Target, profilin from Nonomuraea: MDVLQHCVDYDVIGSGKFSSAAVIGLDGELLAASEGYAPSPQERHAIVDGFEDLSRVEAAGLKLCGQKFFFISFTGRSLYLKRGPDGAIVVKIKRSIIVAQYVAPIQAPEAGPILESIADELISAGY

Starting binder, a nanobody: QVQLQESGGGLVQAGGSLRLSCAASERIFNSRRLGWFRQAPGREREFLAQISLSGNLKYYAESVKDRTTISRDNAKNTVYLEMNNLNADDTGIYFCAAVPLFGGPKPEEYDYWGQGTQVTVSS

The two are predicted to dock like this:
Amino acid sequence: MDVLQHCVDYDVIGSGKFSSAAVIGLDGELLAASEGYAPSPQERHAIVDGFEDLSRVEAAGLKLCGQKFFFISFTGRSLYLKRGPDGAIVVKIKRSIIVAQYVAPIQAPEAGPILESIADELISAGY
Amino acid sequence: QVQLQESGGGLVQAGGSLRLSCAASERIFNSRRLGWFRQAPGREREFLAQISLSGNLKYYAESVKDRTTISRDNAKNTVYLEMNNLNADDTGIYFCAAVPLFGGPKPEEYDYWGQGTQVTVSS
């Protein structure tokens, strides 16, 4: 069983709260992605670098599949970002980074706890 | 040793409800997703519901989602299945099962199974 691809498709997308999702390696490799969602190599590296130097994300946000998302908050492991009514949450765990986007009317207080719970289960499974 | 044990089965009137319990060992309850399946005579095991380790993610088979609830009680290491508006097609053996984290609805993914409890719906 491909745990990361199953997690993206069944848990993240299957929750009904996210429109797109991916898991990337700490080296920027695309490890899993929902159908049609493929942040570019440059976008994936910017995500990884953002966890090394948060100030650039705070100032400029992140681009995901060509769309710019602006920084809202950081929890120590999770970036919360917005693009108008839509948003993204990017969670760094031990060996990977989960990227997930949601669209209105879904908002961060609803989407966030779901993605954070998924991240905790990935950590428990050794990811 | 017993790792998953179902209870709460029996004879139920059509239109009635069932509430099944699955007592799990502490190790399984704290390391696995838990779910429910059923099997009518001569048929394959059918996925009903699954609940994640945190309890925040619940999945239901489309055929039963409108009348079924899965829940967990962490103090008792127990998972429950409630199903309302029963009919004859709900007759069968109901199994509690455990699957590794991120396991889905396919019975082949489940590595622990209870012995099952019979539910019989009479008209």

The site lies mainly on two helical stretches of the target, Val3 to Asp11 and Pro113 to Ala125, where hydrophobic side chains sit alongside the acidic Asp11 and Glu121. The nanobody meets it with all three binding loops, CDR1, CDR2 and CDR3. Numbering is sequential along each chain and follows no antibody scheme. All structures and effects on binding here are computed, not measured, and reflect how a predictive model judges the interface.

## Step 1: Positions 102 and 104

Problem: What does Phe102→Tyr + Gly104→Thr do in the binder's CDR3?

Solution: The pair comes out far behind the starting design in the prediction. Phe102 lies against target Val3, Cys7, Asp11, Glu121 and Leu122, and both original residues hydrogen-bond to target His6 through their backbones. The variant cannot be placed reliably. Either larger side chain might crowd the loop.

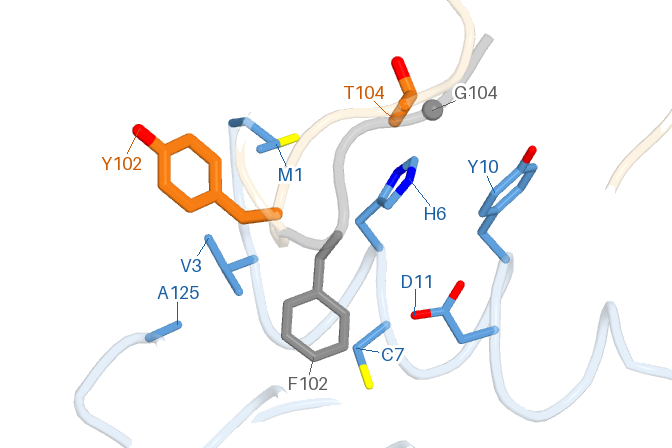
Phe102→Tyr + Gly104→Thr overlaid on the earlier pose, with old side chains gray, new ones orange, and target residues including Val3, His6 and Cys7 blue. Each close-up shows one of several predicted models, with close polar atoms joined by dashes; the text counts only contacts that most of the models share.

## Step 2: Positions 52 and 103

Problem: How does Ser52→Arg + Gly103→Leu fare, across CDR2 and CDR3?

Solution: Predicted binding is much weaker. Ser52 only grazes target Glu121, while Gly103 brushes target Met1, His6 and Tyr10. Arginine could in principle pair with the glutamate, but no dependable pose emerges, perhaps because one or both positions lack room.

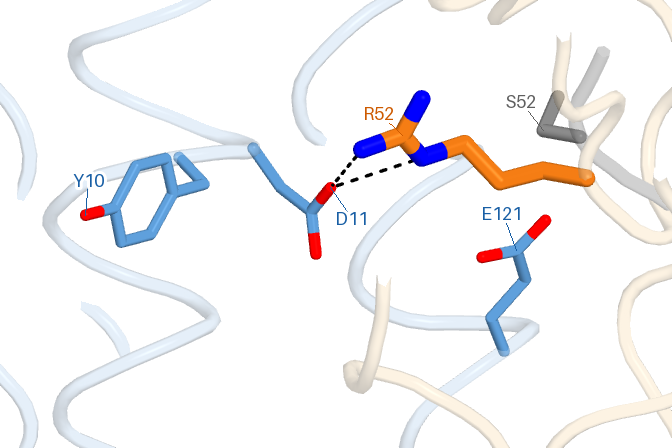
Ser52→Arg near target Tyr10, Asp11 and Glu121.

## Step 3: Position 102

Problem: What happens with Phe102→Tyr alone?

Solution: It is predicted to be harmful. Phenylalanine's packing across both target helices gives way to an uncertain pose. Tyrosine adds only a hydroxyl, so the patch around target Val3 and Leu122 may not accommodate a lengthened, rigid ring.

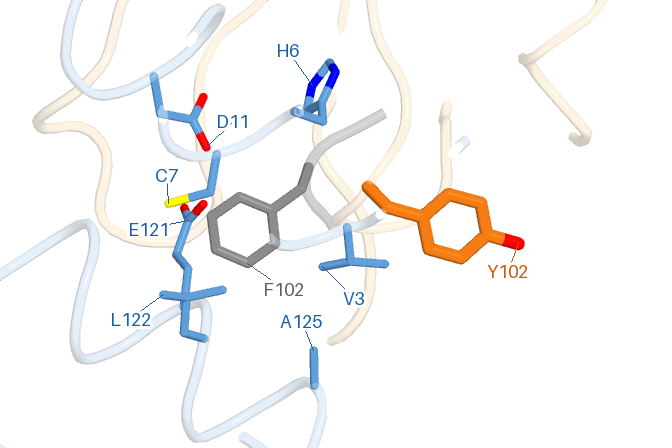
Phe102→Tyr among target Val3, Cys7, Glu121 and Leu122.

## Step 4: Position 57

Problem: How does Leu57→Asn in CDR2 affect the complex?

Solution: The mutation is predicted to destabilize it. Leucine rests on target Ile118, whereas the asparagine variant finds no convincing placement. The two side chains are similar in size, which points to lost hydrophobic contact as the likely cost.

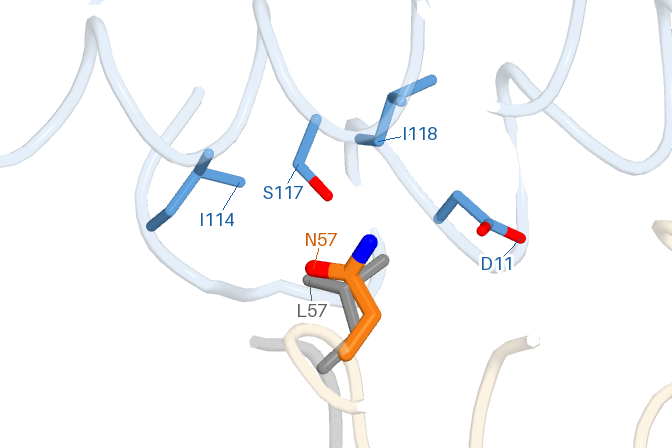
Leu57→Asn beside target Ile114, Ser117 and Ile118.

## Step 5: Position 103

Problem: What is the effect of Gly103→Ser in CDR3?

Solution: Predicted binding is about unchanged, so the mutation is not kept. Serine skims target His6, one of glycine's marginal neighbors. Binder Leu53 gains packing against target Glu121, and binder Ser54 a hydrogen bond to target Ser117, without net benefit.

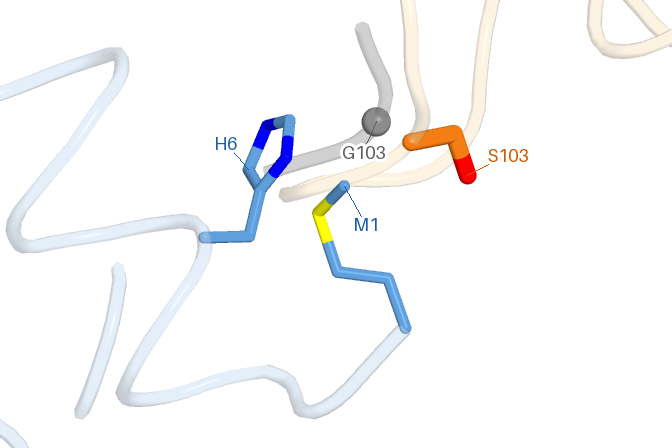
Gly103→Ser near target Met1 and His6.

## Step 6: Position 53

Problem: Where does Leu53→Asn in CDR2 leave the design?

Solution: It comes out level in the prediction and is set aside. Both side chains hardly reach target Glu121, so there is probably little hydrophobic packing to lose by turning this position polar.

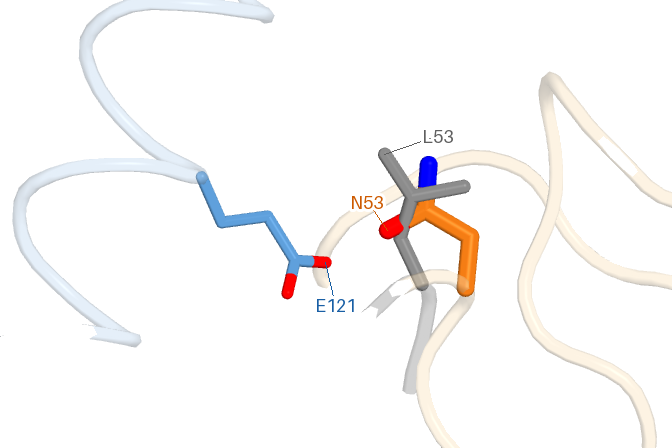
Leu53→Asn next to target Glu121.

## Step 7: Position 105

Problem: What follows from Pro105→Gln in CDR3?

Solution: It is predicted to be harmless but no improvement. Glutamine preserves proline's packing with target Tyr10 and adds a hydrogen bond to it, while binder Asn56 settles against target Ser117. Losing proline's rigidity may offset these gains. The starting design remains the current lead.

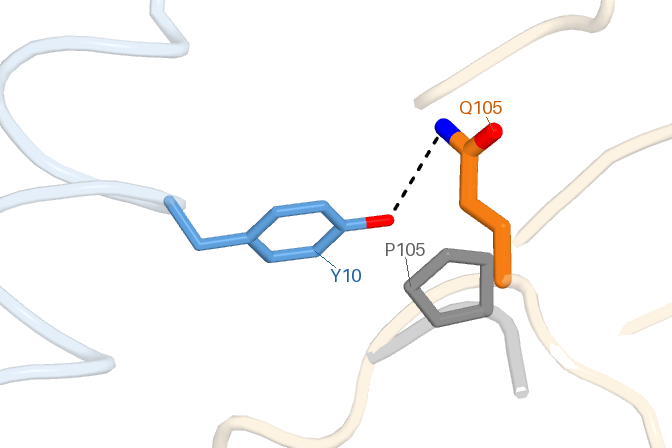
Pro105→Gln beside target Tyr10.

## Step 8: Positions 33 and 57

Problem: How does the binder respond to Arg33→Glu + Leu57→Phe?

Solution: The pair is predicted to diminish binding sharply. Arg33, in CDR1, forms salt bridges with target Asp11 and Glu121, acids that a glutamate would be expected to repel. Phenylalanine may also overfill leucine's place by target Ile118. No trustworthy pose results, and the two effects cannot be separated.

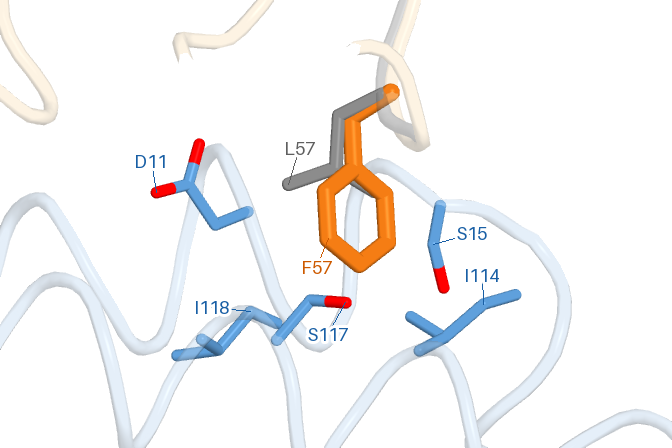
Leu57→Phe overlaid on the earlier pose, near target Asp11, Ile114 and Ile118.

## Step 9: Position 102

Problem: What does Phe102→Gln do?

Solution: Predicted binding stays about the same, and the current lead stands. Glutamine retains contact with target Val3 and His6 but gives up the ring's wider packing. The pose shifts, so that target Glu121 loses its salt bridge to binder Arg33 and hydrogen-bonds to binder Ser52 and Ser54. That rearrangement may compensate for the missing ring.

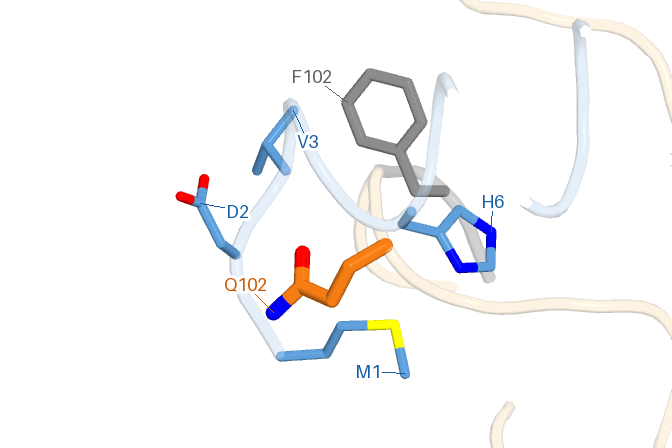
Phe102→Gln, with the old binder overlaid on the new pose, near target Met1, Asp2, Val3 and His6.

## Step 10: Positions 53 and 56

Problem: How does Leu53→Arg + Asn56→Tyr fare in CDR2?

Solution: It comes out ahead in the prediction and becomes the current lead. Where leucine scarcely met the target, Arg53 hydrogen-bonds to target Ser124. Tyr56 trades asparagine's hydrogen bond to target Ser117 for packing against that residue and target Pro113. Longer side chains plausibly cover more of this helix, though neither mutation can take the credit alone.

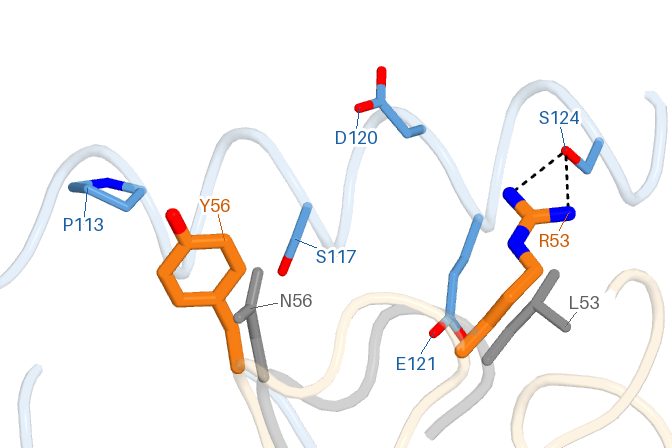
Leu53→Arg + Asn56→Tyr along target Pro113, Ser117, Glu121 and Ser124.

## Step 11: Positions 53 and 57

Problem: What does Arg53→Thr + Leu57→Tyr do to the current lead?

Solution: Predicted binding is far weaker, and the variant's placement is uncertain. Threonine is probably too short to replace arginine's bond to target Ser124, while tyrosine may be too bulky for leucine's spot against target Asp11 and Ile118. Either could be responsible.

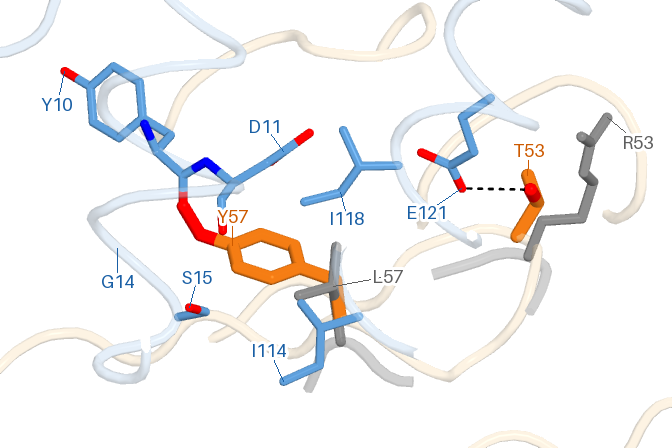
Arg53→Thr + Leu57→Tyr with target Asp11, Ile114, Ile118 and Glu121.

## Step 12: Position 101

Problem: What comes of Leu101→Ile in CDR3?

Solution: It is predicted to destabilize the complex greatly. Both isomers lie against target Glu121, and the only contact lost is between binder Leu57 and target Asp11. The contacts do not explain so large an effect, although branching nearer the backbone might strain the loop.

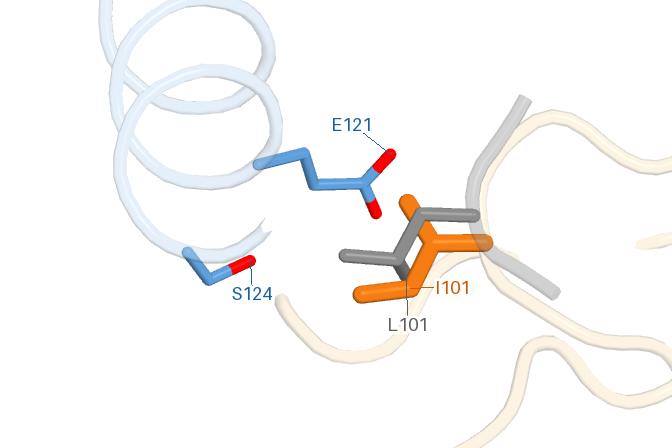
Leu101→Ile beside target Glu121 and Ser124.

## Step 13: Positions 59 and 105

Problem: How does Tyr59→Lys + Pro105→Tyr compare, across CDR2 and CDR3?

Solution: It falls behind the current lead in the prediction. Lys59 replaces a hydrogen bond to target Asp11 with a salt bridge, and position 105 makes no lasting contact in either design. Meanwhile binder Leu57 exchanges target Ile118 for target Ser15. That lost hydrophobic packing may outweigh the new charge pair.

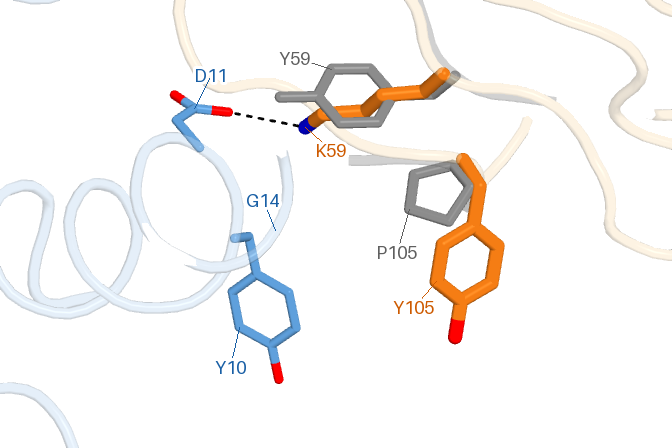
Tyr59→Lys + Pro105→Tyr near target Tyr10, Asp11 and Gly14.

## Step 14: Position 102

Problem: What is the effect of Phe102→Leu?

Solution: It is predicted to boost binding and joins the current lead. Leucine keeps the packing with target Glu121 and Leu122 but releases target Val3 and Cys7, and its backbone hydrogen bond moves from target His6 to Glu121. Binder Gln50 also gains a hydrogen bond to target Tyr10. A smaller hydrophobic side chain seems to seat the loop better against the target's C-terminal helix.

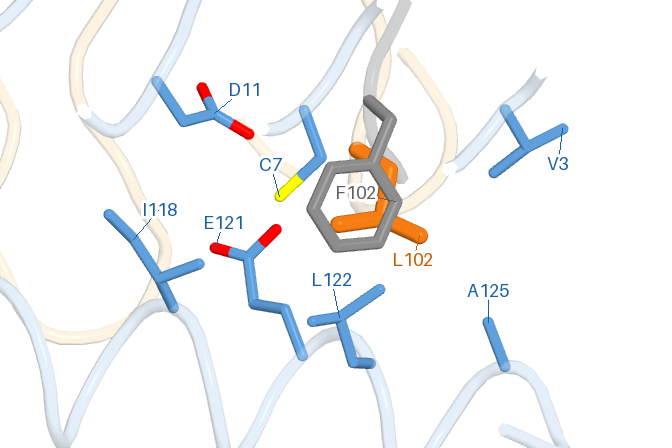
Phe102→Leu among target Val3, Cys7, Glu121 and Leu122.

## Step 15: Positions 102 and 103

Problem: What happens with Leu102→Phe + Gly103→Asn?

Solution: The pair is predicted to be very harmful. The restored ring packs broadly but lacks leucine's backbone bond to target Glu121, and Asn103 merely brushes target His6 where glycine brushed Tyr10. Binder Arg53 gains a backbone bond to target Glu121, but binder Gln50 and Pro105 both lose target Tyr10. Undoing step 14 probably explains part of the drop, and asparagine may add to it.

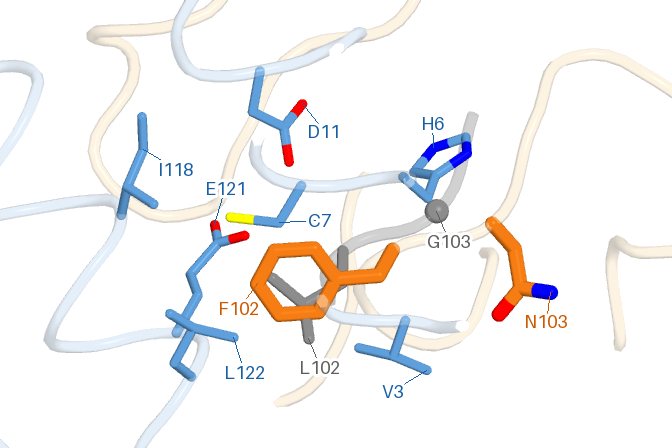
Leu102→Phe + Gly103→Asn with target Val3, His6, Glu121 and Leu122.

## Step 16: Positions 33 and 57

Problem: Where does Arg33→Lys + Leu57→Tyr leave the design?

Solution: It comes out far behind in the prediction, without a reliable pose. Lysine keeps the charge but lacks the forked head that suits arginine to bridging target Asp11 and Glu121. Tyrosine may fit poorly where leucine meets target Ile114 and Ile118. Neither mutation is isolated here.

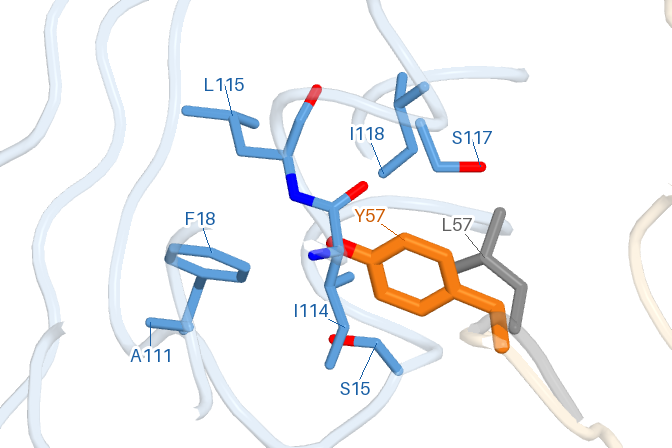
Leu57→Tyr overlaid on the earlier pose, near target Ser15, Phe18, Ile114 and Ile118.

## Step 17: Positions 55 and 59

Problem: What does Gly55→Asp + Tyr59→Gly do in CDR2?

Solution: Predicted binding is stronger, and both mutations are kept. Position 55 has no persistent contact before or after, while Gly59 surrenders tyrosine's packing with target Tyr10 and Asp11 and its hydrogen bond to the latter. These local contacts do not explain the gain. Removing the ring may let other residues settle: binder Arg33 and Leu101 add packing with target Glu121 and Ser124 respectively, and binder Gln50 now leans on target Tyr10 instead of hydrogen-bonding to it.

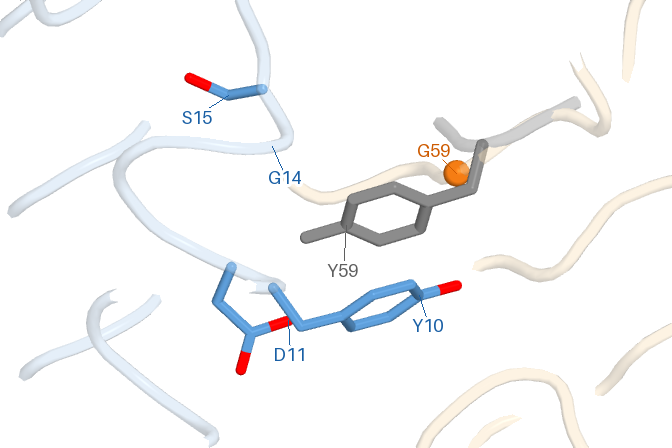
Tyr59→Gly near target Tyr10, Asp11, Gly14 and Ser15.

## The resulting design

The best design carries Leu53→Arg + Gly55→Asp + Asn56→Tyr + Tyr59→Gly + Phe102→Leu. It comes out far ahead of the start in the prediction, with a confidently modelled interface.

Final binder: QVQLQESGGGLVQAGGSLRLSCAASERIFNSRRLGWFRQAPGREREFLAQISRSDYLKGYAESVKDRTTISRDNAKNTVYLEMNNLNADDTGIYFCAAVPLLGGPKPEEYDYWGQGTQVTVSS

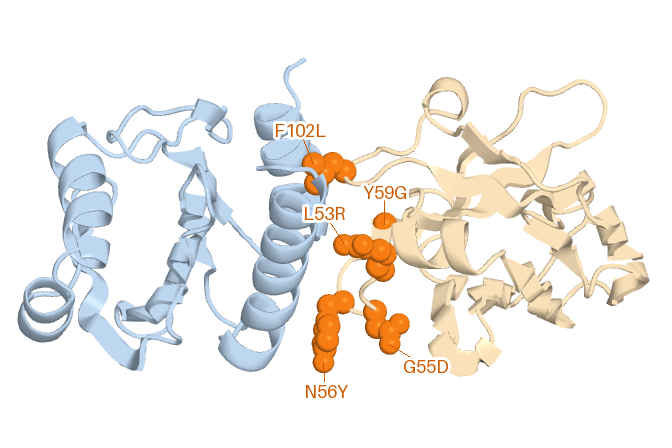
The whole final complex, with the target pale blue, the binder pale orange, and side chains that differ from the start as orange spheres.

## What this target wants

The predictions favor a binder that pairs with the target's acids and covers the nearby hydrophobic surface with moderately sized side chains. At the center, binder Arg33 bridges target Asp11 and Glu121. Leucines supply much of the packing: binder Leu57 against target Asp11 and Ile118, binder Leu101 against target Glu121 and Ser124, and binder Leu102 among target Val3, Glu121, Leu122, Ala125 and Tyr127.

Around that core, binder Arg53 and Tyr56 are favored as a pair, offering a long hydrogen-bond donor to target Ser124 and a ring to target Pro113 and Ile114. Binder Asp55 and Gly59 are also favored together, apparently indirectly. Binder Ser54 hydrogen-bonds to target Ser117, and binder Gln50 and Pro105 cover target Tyr10.

In the binder, the predictions argue most directly against asparagine at 57, isoleucine at 101 and tyrosine at 102. Replacing Arg33, putting an aromatic ring at 57, or adding bulk at 52, 103 or 104 also looks risky, though that evidence comes from paired mutations, and serine at 103 is tolerated. An extra hydrogen bond or salt bridge does not by itself ensure stronger predicted binding, so the favored course is to add contacts that preserve the arginine bridge and the leucine packing.